Interviewer: A tryptophan in a loop marks this site on the cyanophage baseplate Pam3 plug gp18 domain-containing protein from Eikenella.

The target sequence is: MEAVKIPFSDQNDFVVEAELDEMTCFLHLAWNDDEAMWTLSLENAENDVILSGIRLVSDWPLLGRFRHLAVPKGELVAVSLDGQPIGRQSFADGSAELVYLPAQTT

The starting nanobody is: EVQLVESGGGLVQPGGSLTLSCAASGFTVSDSKMAWYRQAPGKKRELVAGILADGYLRYMDSVKGRFTISRDNAKNSVYLQMNSLRAEDTAVYYCAAKTRERPDETYWGQGTLVTVSS

Structure prediction before any mutation:
Amino acid sequence: MEAVKIPFSDQNDFVVEAELDEMTCFLHLAWNDDEAMWTLSLENAENDVILSGIRLVSDWPLLGRFRHLAVPKGELVAVSLDGQPIGRQSFADGSAELVYLPAQTT
Amino acid sequence: EVQLVESGGGLVQPGGSLTLSCAASGFTVSDSKMAWYRQAPGKKRELVAGILADGYLRYMDSVKGRFTISRDNAKNSVYLQMNSLRAEDTAVYYCAAKTRERPDETYWGQGTLVTVSS
């Protein structure tokens, strides 16, 4: 039950394909200059949109309030490794990570 | 008013143990993000361990299996149990919180010094 690091590109807008708890997802990451923060959109393997443009609030559960939607069962977190606000370069310079925490089976 | 007060730091020999405590007031730890960061002289501050608001735990790789973060909701407190301490664990350790009411803001304690030296 290992955390999965989501790779980031040094671009203002990009897509990552990831398998999250056996669900193939497309994560769309975009930097919003006006609000100085990243946003996330989530699509399933068929490119159906599940989440659109949610704010990447650091160190806070991103999927937990969307359990009524077909999101992966685990949790997604933008981790600030130095405790500073997450900026445009934070993922590229290694001061932040986007991490998927797999669902725990009991 | 939100306050975080760390305690439990000190001088310890390599291989020893310490328990750090963080007493919180002005908010409830049970639904908050709580974390320990550390900063060694001349180094960037780094996340050591965290509890997300929904209870998920996160550890940096170098402390996995040696450190344990926990919380006691009745005492509104968070702990860091540090075992098998090494010289590279020497740092000022900070308690940090994000509250449910203001998850965009991070609150910090004053820090407690841990020195691991023979």

Numbering runs sequentially along each chain. How should I read the outcomes?

Designer: Structures and binding changes alike come from a model's assessment of each variant, not from measurement. Each step is compared with the parent, the best design so far.

Interviewer: What does R58S/K98S/P103T do?

Designer: Binder R58, in CDR2, forms a salt bridge with target E97. In CDR3, K98 hydrogen-bonds to target S58 and touches D59 and W60, while P103 rests against W60. The predicted loss is large, with no reliable pose. Shortening two anchoring side chains together may explain it.

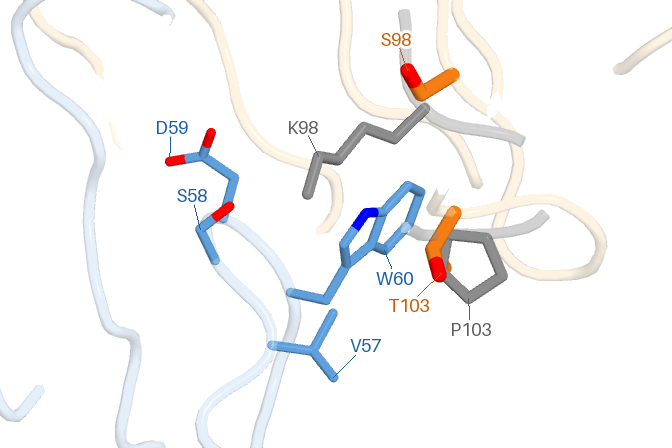
K98S/P103T is shown near target S58, D59 and W60, with old side chains gray, new ones orange and target residues blue. The close-ups each come from a single predicted structure, whose polar contacts are dashed; the text follows the consensus of the predictions, so the two can differ.

Interviewer: And K33F/D54N/Y56G?

Designer: K33, in CDR1, pairs with target D59 and touches W60. In CDR2, D54 meets target P61 near the like-charged E75, and Y56 covers E75 and L101. This is a predicted gain and becomes the parent. F33 retains both neighbours, N54 keeps P61, and G56 has no lasting contact. Aromatic packing or reduced repulsion could be responsible.

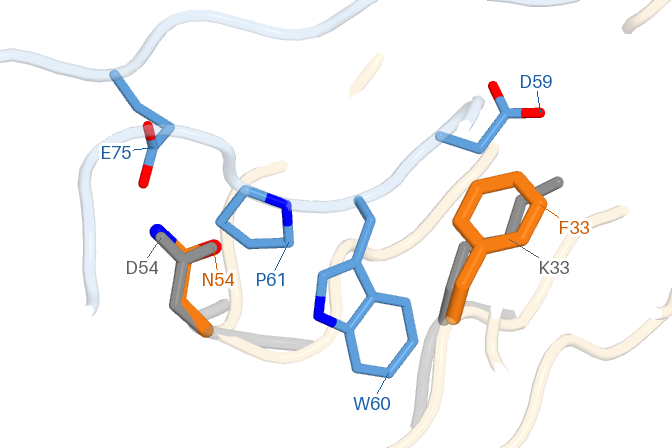
K33F/D54N is shown with target D59, W60, P61 and E75.

Interviewer: What about L52A alone?

Designer: L52, in CDR2, sits against V77 on a target strand. Shortening it is predicted to weaken binding greatly. Alanine only grazes target E75 and L101, while binder F33 and A53 lose W60, and N54 loses P61. Leucine's bulk apparently seats its neighbours too.

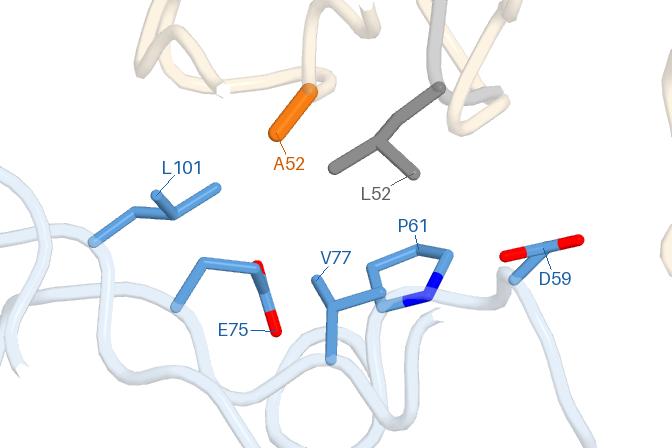
L52A appears among target P61, E75, V77 and L101.

Interviewer: How does L52M/K98V/R100W fare?

Designer: L52 touches target V77, K98 holds target S58 and W60, and CDR3's R100 lies against W60. A large predicted loss follows, and the binder's placement becomes uncertain. Valine cannot supply lysine's hydrogen bonds, though any of the three could contribute.

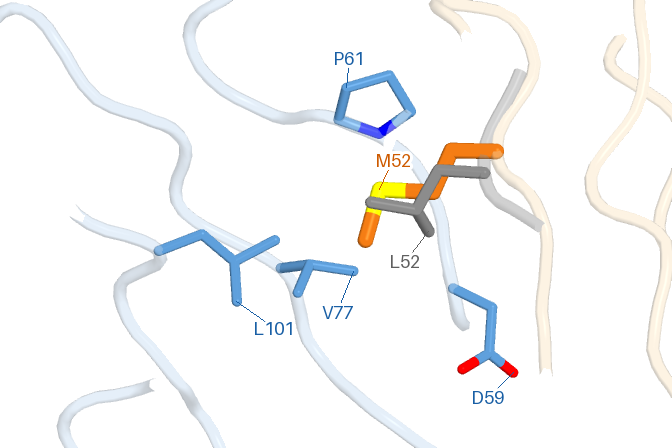
L52M is drawn with target P61, V77 and L101.

Interviewer: And F33K/T99D/P103G?

Designer: All three old residues meet target W60, T99 only faintly, and F33 also touches D59. Binding is predicted to weaken sharply. No dependable pose emerges, so I can only suggest lost packing and a floppier CDR3.

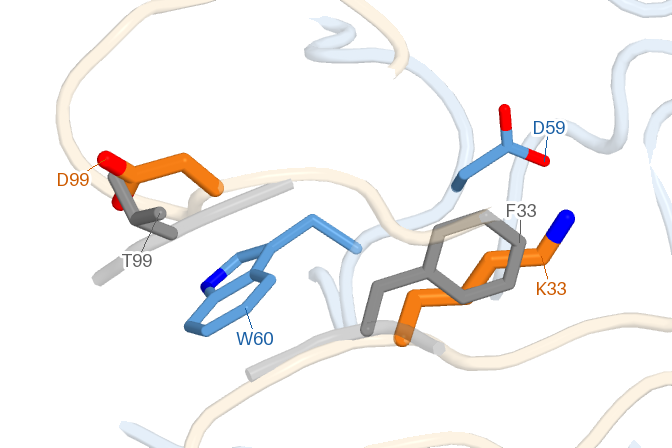
F33K/T99D is shown beside target D59 and W60.

Interviewer: What happens with N54F/P103V/D104R?

Designer: N54 touches target P61, P103 touches W60, and CDR3's D104 forms a salt bridge with target R55. Predicted binding hardly changes, so the parent stays. F54 finds no stable partner, V103 meets target V57 and W60, and R104 reaches target M37 near the like-charged R55. Binder K98 loses its bond to the target S58 backbone. Gains and costs may cancel.

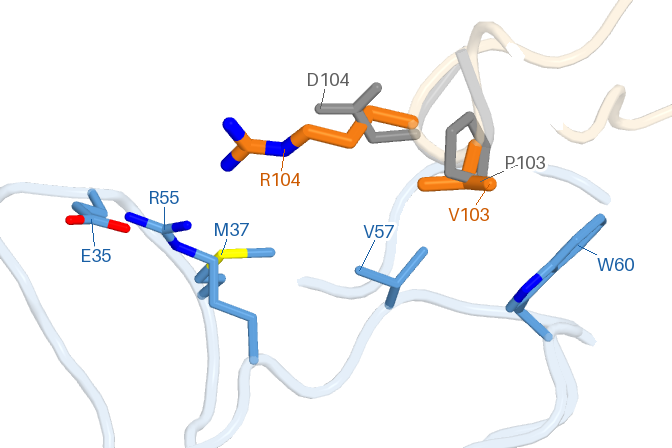
P103V/D104R appears with target M37, R55, V57 and W60.

Interviewer: And F33K/N54E/R100E?

Designer: F33 contacts target D59 and W60, N54 contacts P61, and R100 contacts W60. The predicted loss is large. K33 regains the D59 salt bridge and E100 still touches W60, but E54 presses against target E75. Charge repulsion and the missing ring are plausible causes.

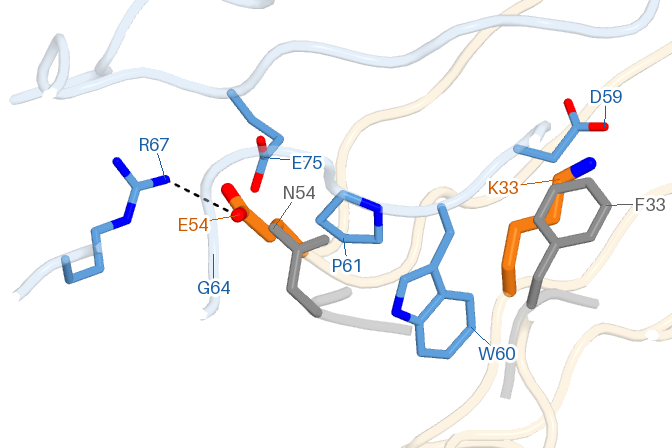
F33K/N54E is drawn with target D59, W60, P61 and E75.

Interviewer: What about F33Y/N54L/K98Q?

Designer: These residues line the target loop: F33 at D59 and W60, N54 at P61, and K98 at S58 and W60. The set is predicted to weaken binding greatly. Losing lysine's charge may matter, but there is no trustworthy pose to inspect.

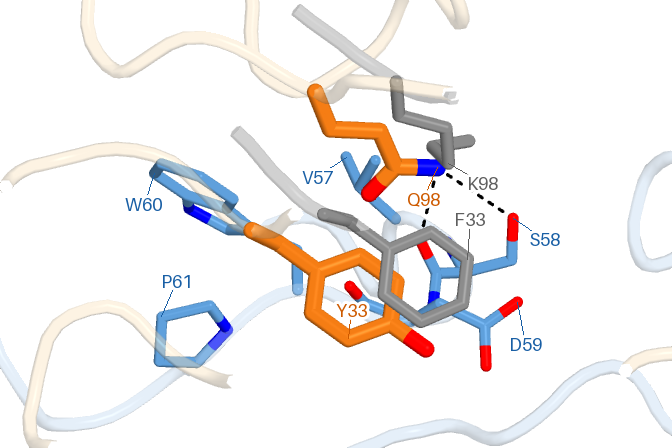
F33Y/K98Q is shown near target S58, D59 and W60.

Interviewer: And R100L by itself?

Designer: R100 leans on target W60. Predicted binding holds steady, and the parent is kept. Leucine touches the same ring, suggesting that arginine's charge is dispensable here.

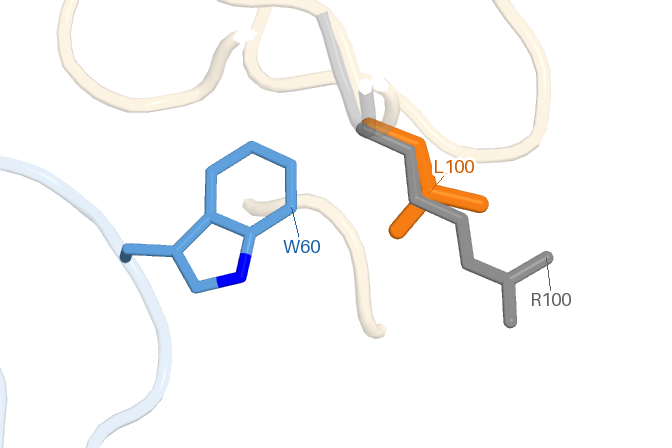
R100L appears beside target W60.

Interviewer: What does T106N do?

Designer: T106, in CDR3, has no consistent partner. The prediction is essentially unchanged, so threonine stays. N106 hydrogen-bonds to the target G83 backbone, and binder K98 and P103 gain polar contacts with D59 and W60. However, F33 loses W60 and framework R45 loses its bond to target D82, perhaps an even trade.

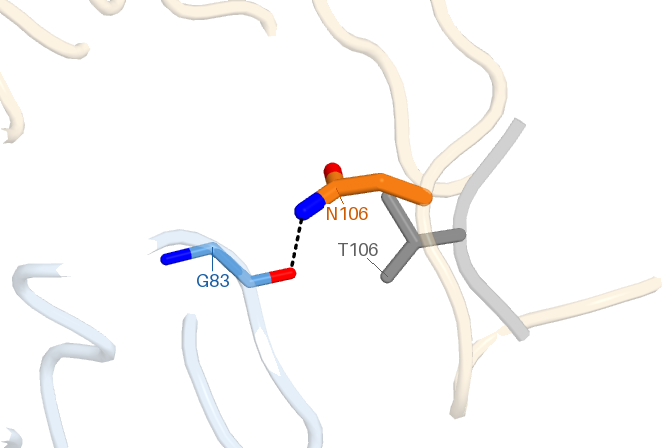
T106N is drawn beside target G83.

Interviewer: How about N54D/G56Y/D104Q?

Designer: N54 touches target P61, G56 has no regular contact, and D104 pairs with target R55. This is predicted to strengthen binding and is carried forward. Y56 again covers target E75 and L101, D54 keeps P61, and binder Q104 brushes target V57. The restored ring may outweigh repulsion between D54 and E75, though its share is not isolated.

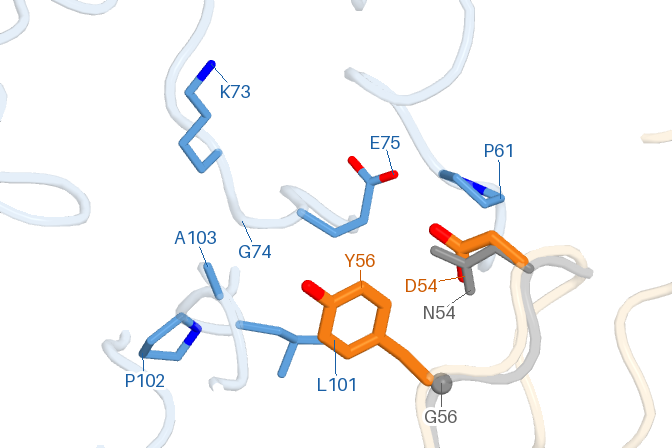
N54D/G56Y is shown with target P61, E75 and L101.

Interviewer: What does L52A do in this parent?

Designer: L52 still rests on target V77, and replacing it brings a predicted loss. Alanine holds no lasting contact, and binder D54 leaves P61, although R58 gains target V79. Both backgrounds suggest that alanine is too small.

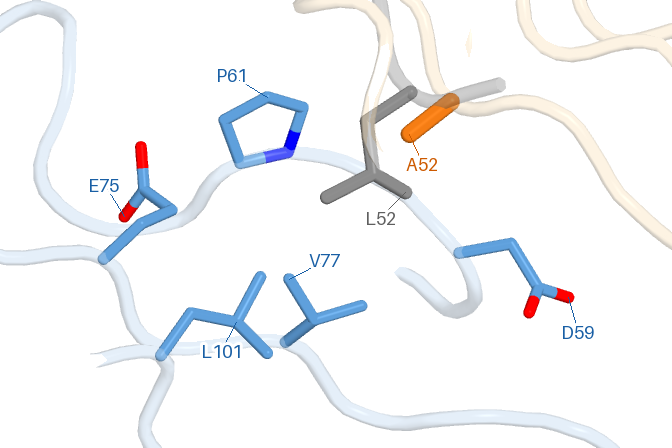
L52A appears near target P61, V77 and L101.

Interviewer: And R58Y?

Designer: Here binder R58 only skims target A3, V79, E97, V99 and L101. Tyrosine gives a predicted gain and joins the parent. It lies against V79 and V99 and hydrogen-bonds to E97, so a ring with a polar tip seems suited to these strands. Binder D54, Y56 and M60 also gain contacts with target E75, G74 and L81, respectively.

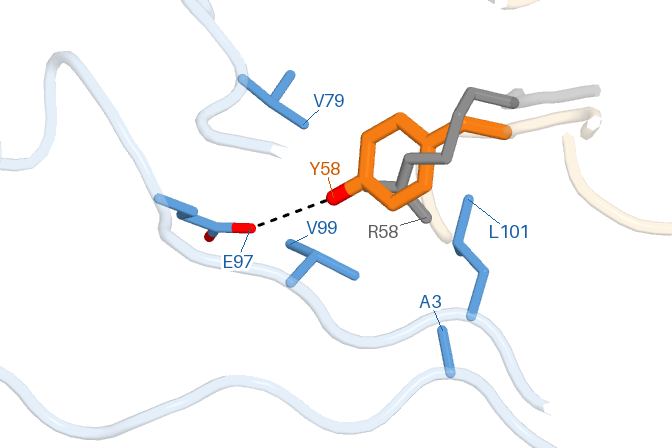
R58Y is drawn with target V79, E97 and V99.

Interviewer: What comes of D54N/Y56G/R102D?

Designer: D54 touches target P61 and E75, Y56 spans target G74, E75, L101 and Q104, and CDR3's R102 has no steady partner. Binding is predicted to weaken. N54 keeps P61, but G56 and D102 hold nothing, binder M60 leaves L81, and K98 loses its salt bridge to D59. Removing the tyrosine is a likely contributor.

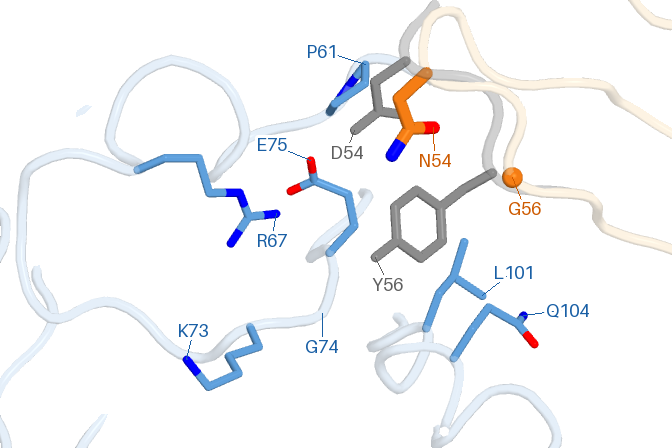
D54N/Y56G is shown with target P61, G74, E75 and L101.

Interviewer: And A53V/D54L/Q104W?

Designer: A53, in CDR2, nestles against target W60 and P61, D54 meets P61 and E75, and binder Q104 is largely free. The result is a large predicted loss. V53 keeps its neighbours, L54 disengages, and W104 grazes target V57. Binder Y58 trades target V99 for L81, while Y56 and M60 shed contacts, hinting that CDR2 fits less well.

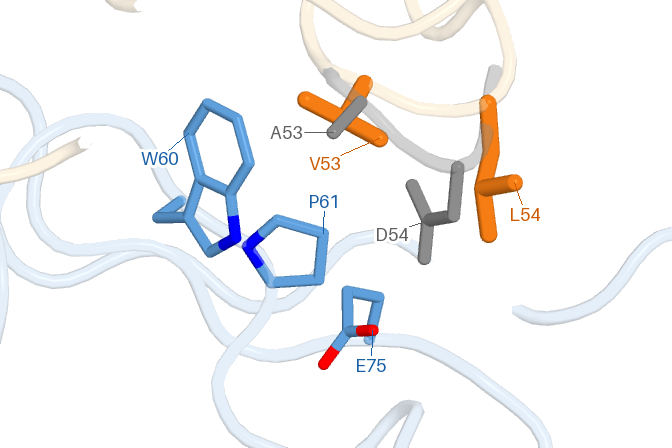
A53V/D54L appears with target W60, P61 and E75.

Interviewer: What about F33E/D54Y/Y56V?

Designer: F33 lies on target D59 and W60, D54 on P61 and E75, and Y56 on the patch around L101. Predicted binding falls steeply, leaving no credible pose. An acid beside D59 and reduced reach at position 56 could both hurt.

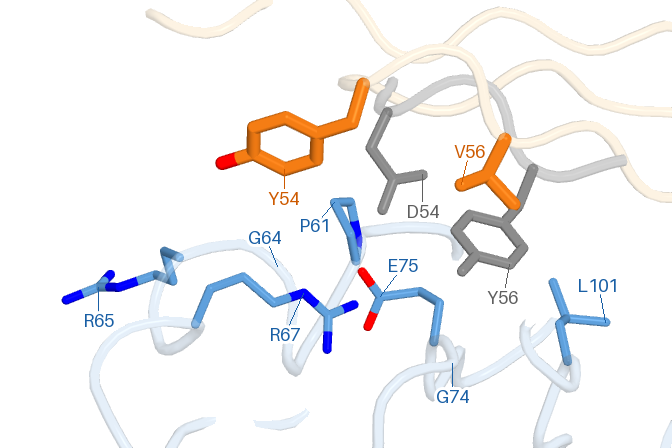
D54Y/Y56V is drawn near target P61, E75 and L101.

Interviewer: And F33H/Y58L/K98Y?

Designer: F33 and K98 hold the target's W60 loop, while Y58 engages target V79, E97 and V99. The predicted loss is large. The binder adopts another pose, with H33 at target E97 and V99, L58 at E75, and Y98 at A3 and L101. Changing anchors on both patches probably undermines the original fit.

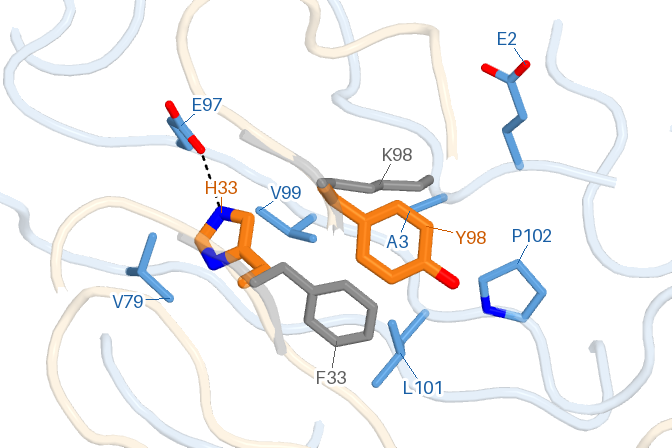
F33H/K98Y is shown near target A3, E97, V99 and L101, with the old binder laid onto the new pose.

Interviewer: How does A53V/Y56R/T99I fare?

Designer: A53 touches target W60 and P61, Y56 covers the L101 patch, and T99 brushes W60. This is predicted to weaken binding. V53 keeps only P61, I99 still skims W60, and R56 touches target E75 and L101 but nears the positive R67. Binder F33 and D54 also lose contacts. Crowding or repulsion may be responsible.

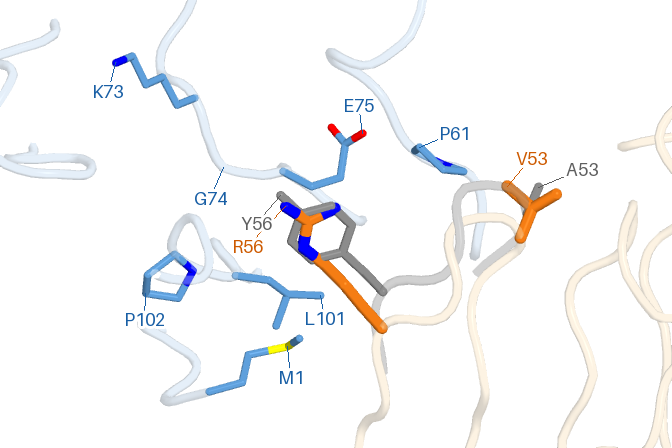
A53V/Y56R appears with target P61, E75 and L101.

Interviewer: Which design leads overall?

Designer: The one carrying K33F/R58Y/D104Q, with a confidently modelled interface and a large predicted gain over the start.

Its sequence is: EVQLVESGGGLVQPGGSLTLSCAASGFTVSDSFMAWYRQAPGKKRELVAGILADGYLYYMDSVKGRFTISRDNAKNSVYLQMNSLRAEDTAVYYCAAKTRERPQETYWGQGTLVTVSS

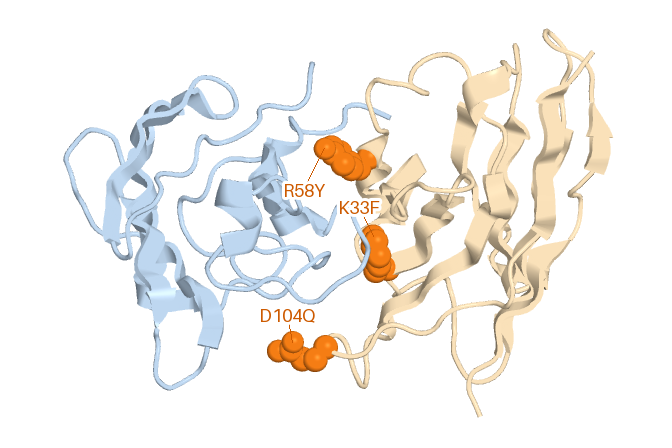
The final complex shows the target in pale blue and the binder in pale orange, with side chains that differ from the start as orange spheres.

Interviewer: What does this target want from a binder?

Designer: The predictions favor leucine at binder position 52 against target V77, and tyrosine at 58 across target V79, V99 and E97. Single mutations support both. Combined mutations suggest keeping F33, a small A53 and the hydrogen-bonding K98 around the target's W60 loop, with Y56 over target E75 and L101. Position 100 accepts arginine or leucine. Framework Y37, R45, L47 and W108 contact target S80 through G83, but their importance is untested.

The predictions disfavor alanine at 52 and, less certainly, replacing K98, enlarging A53, or adding glutamates near target D59 and E75.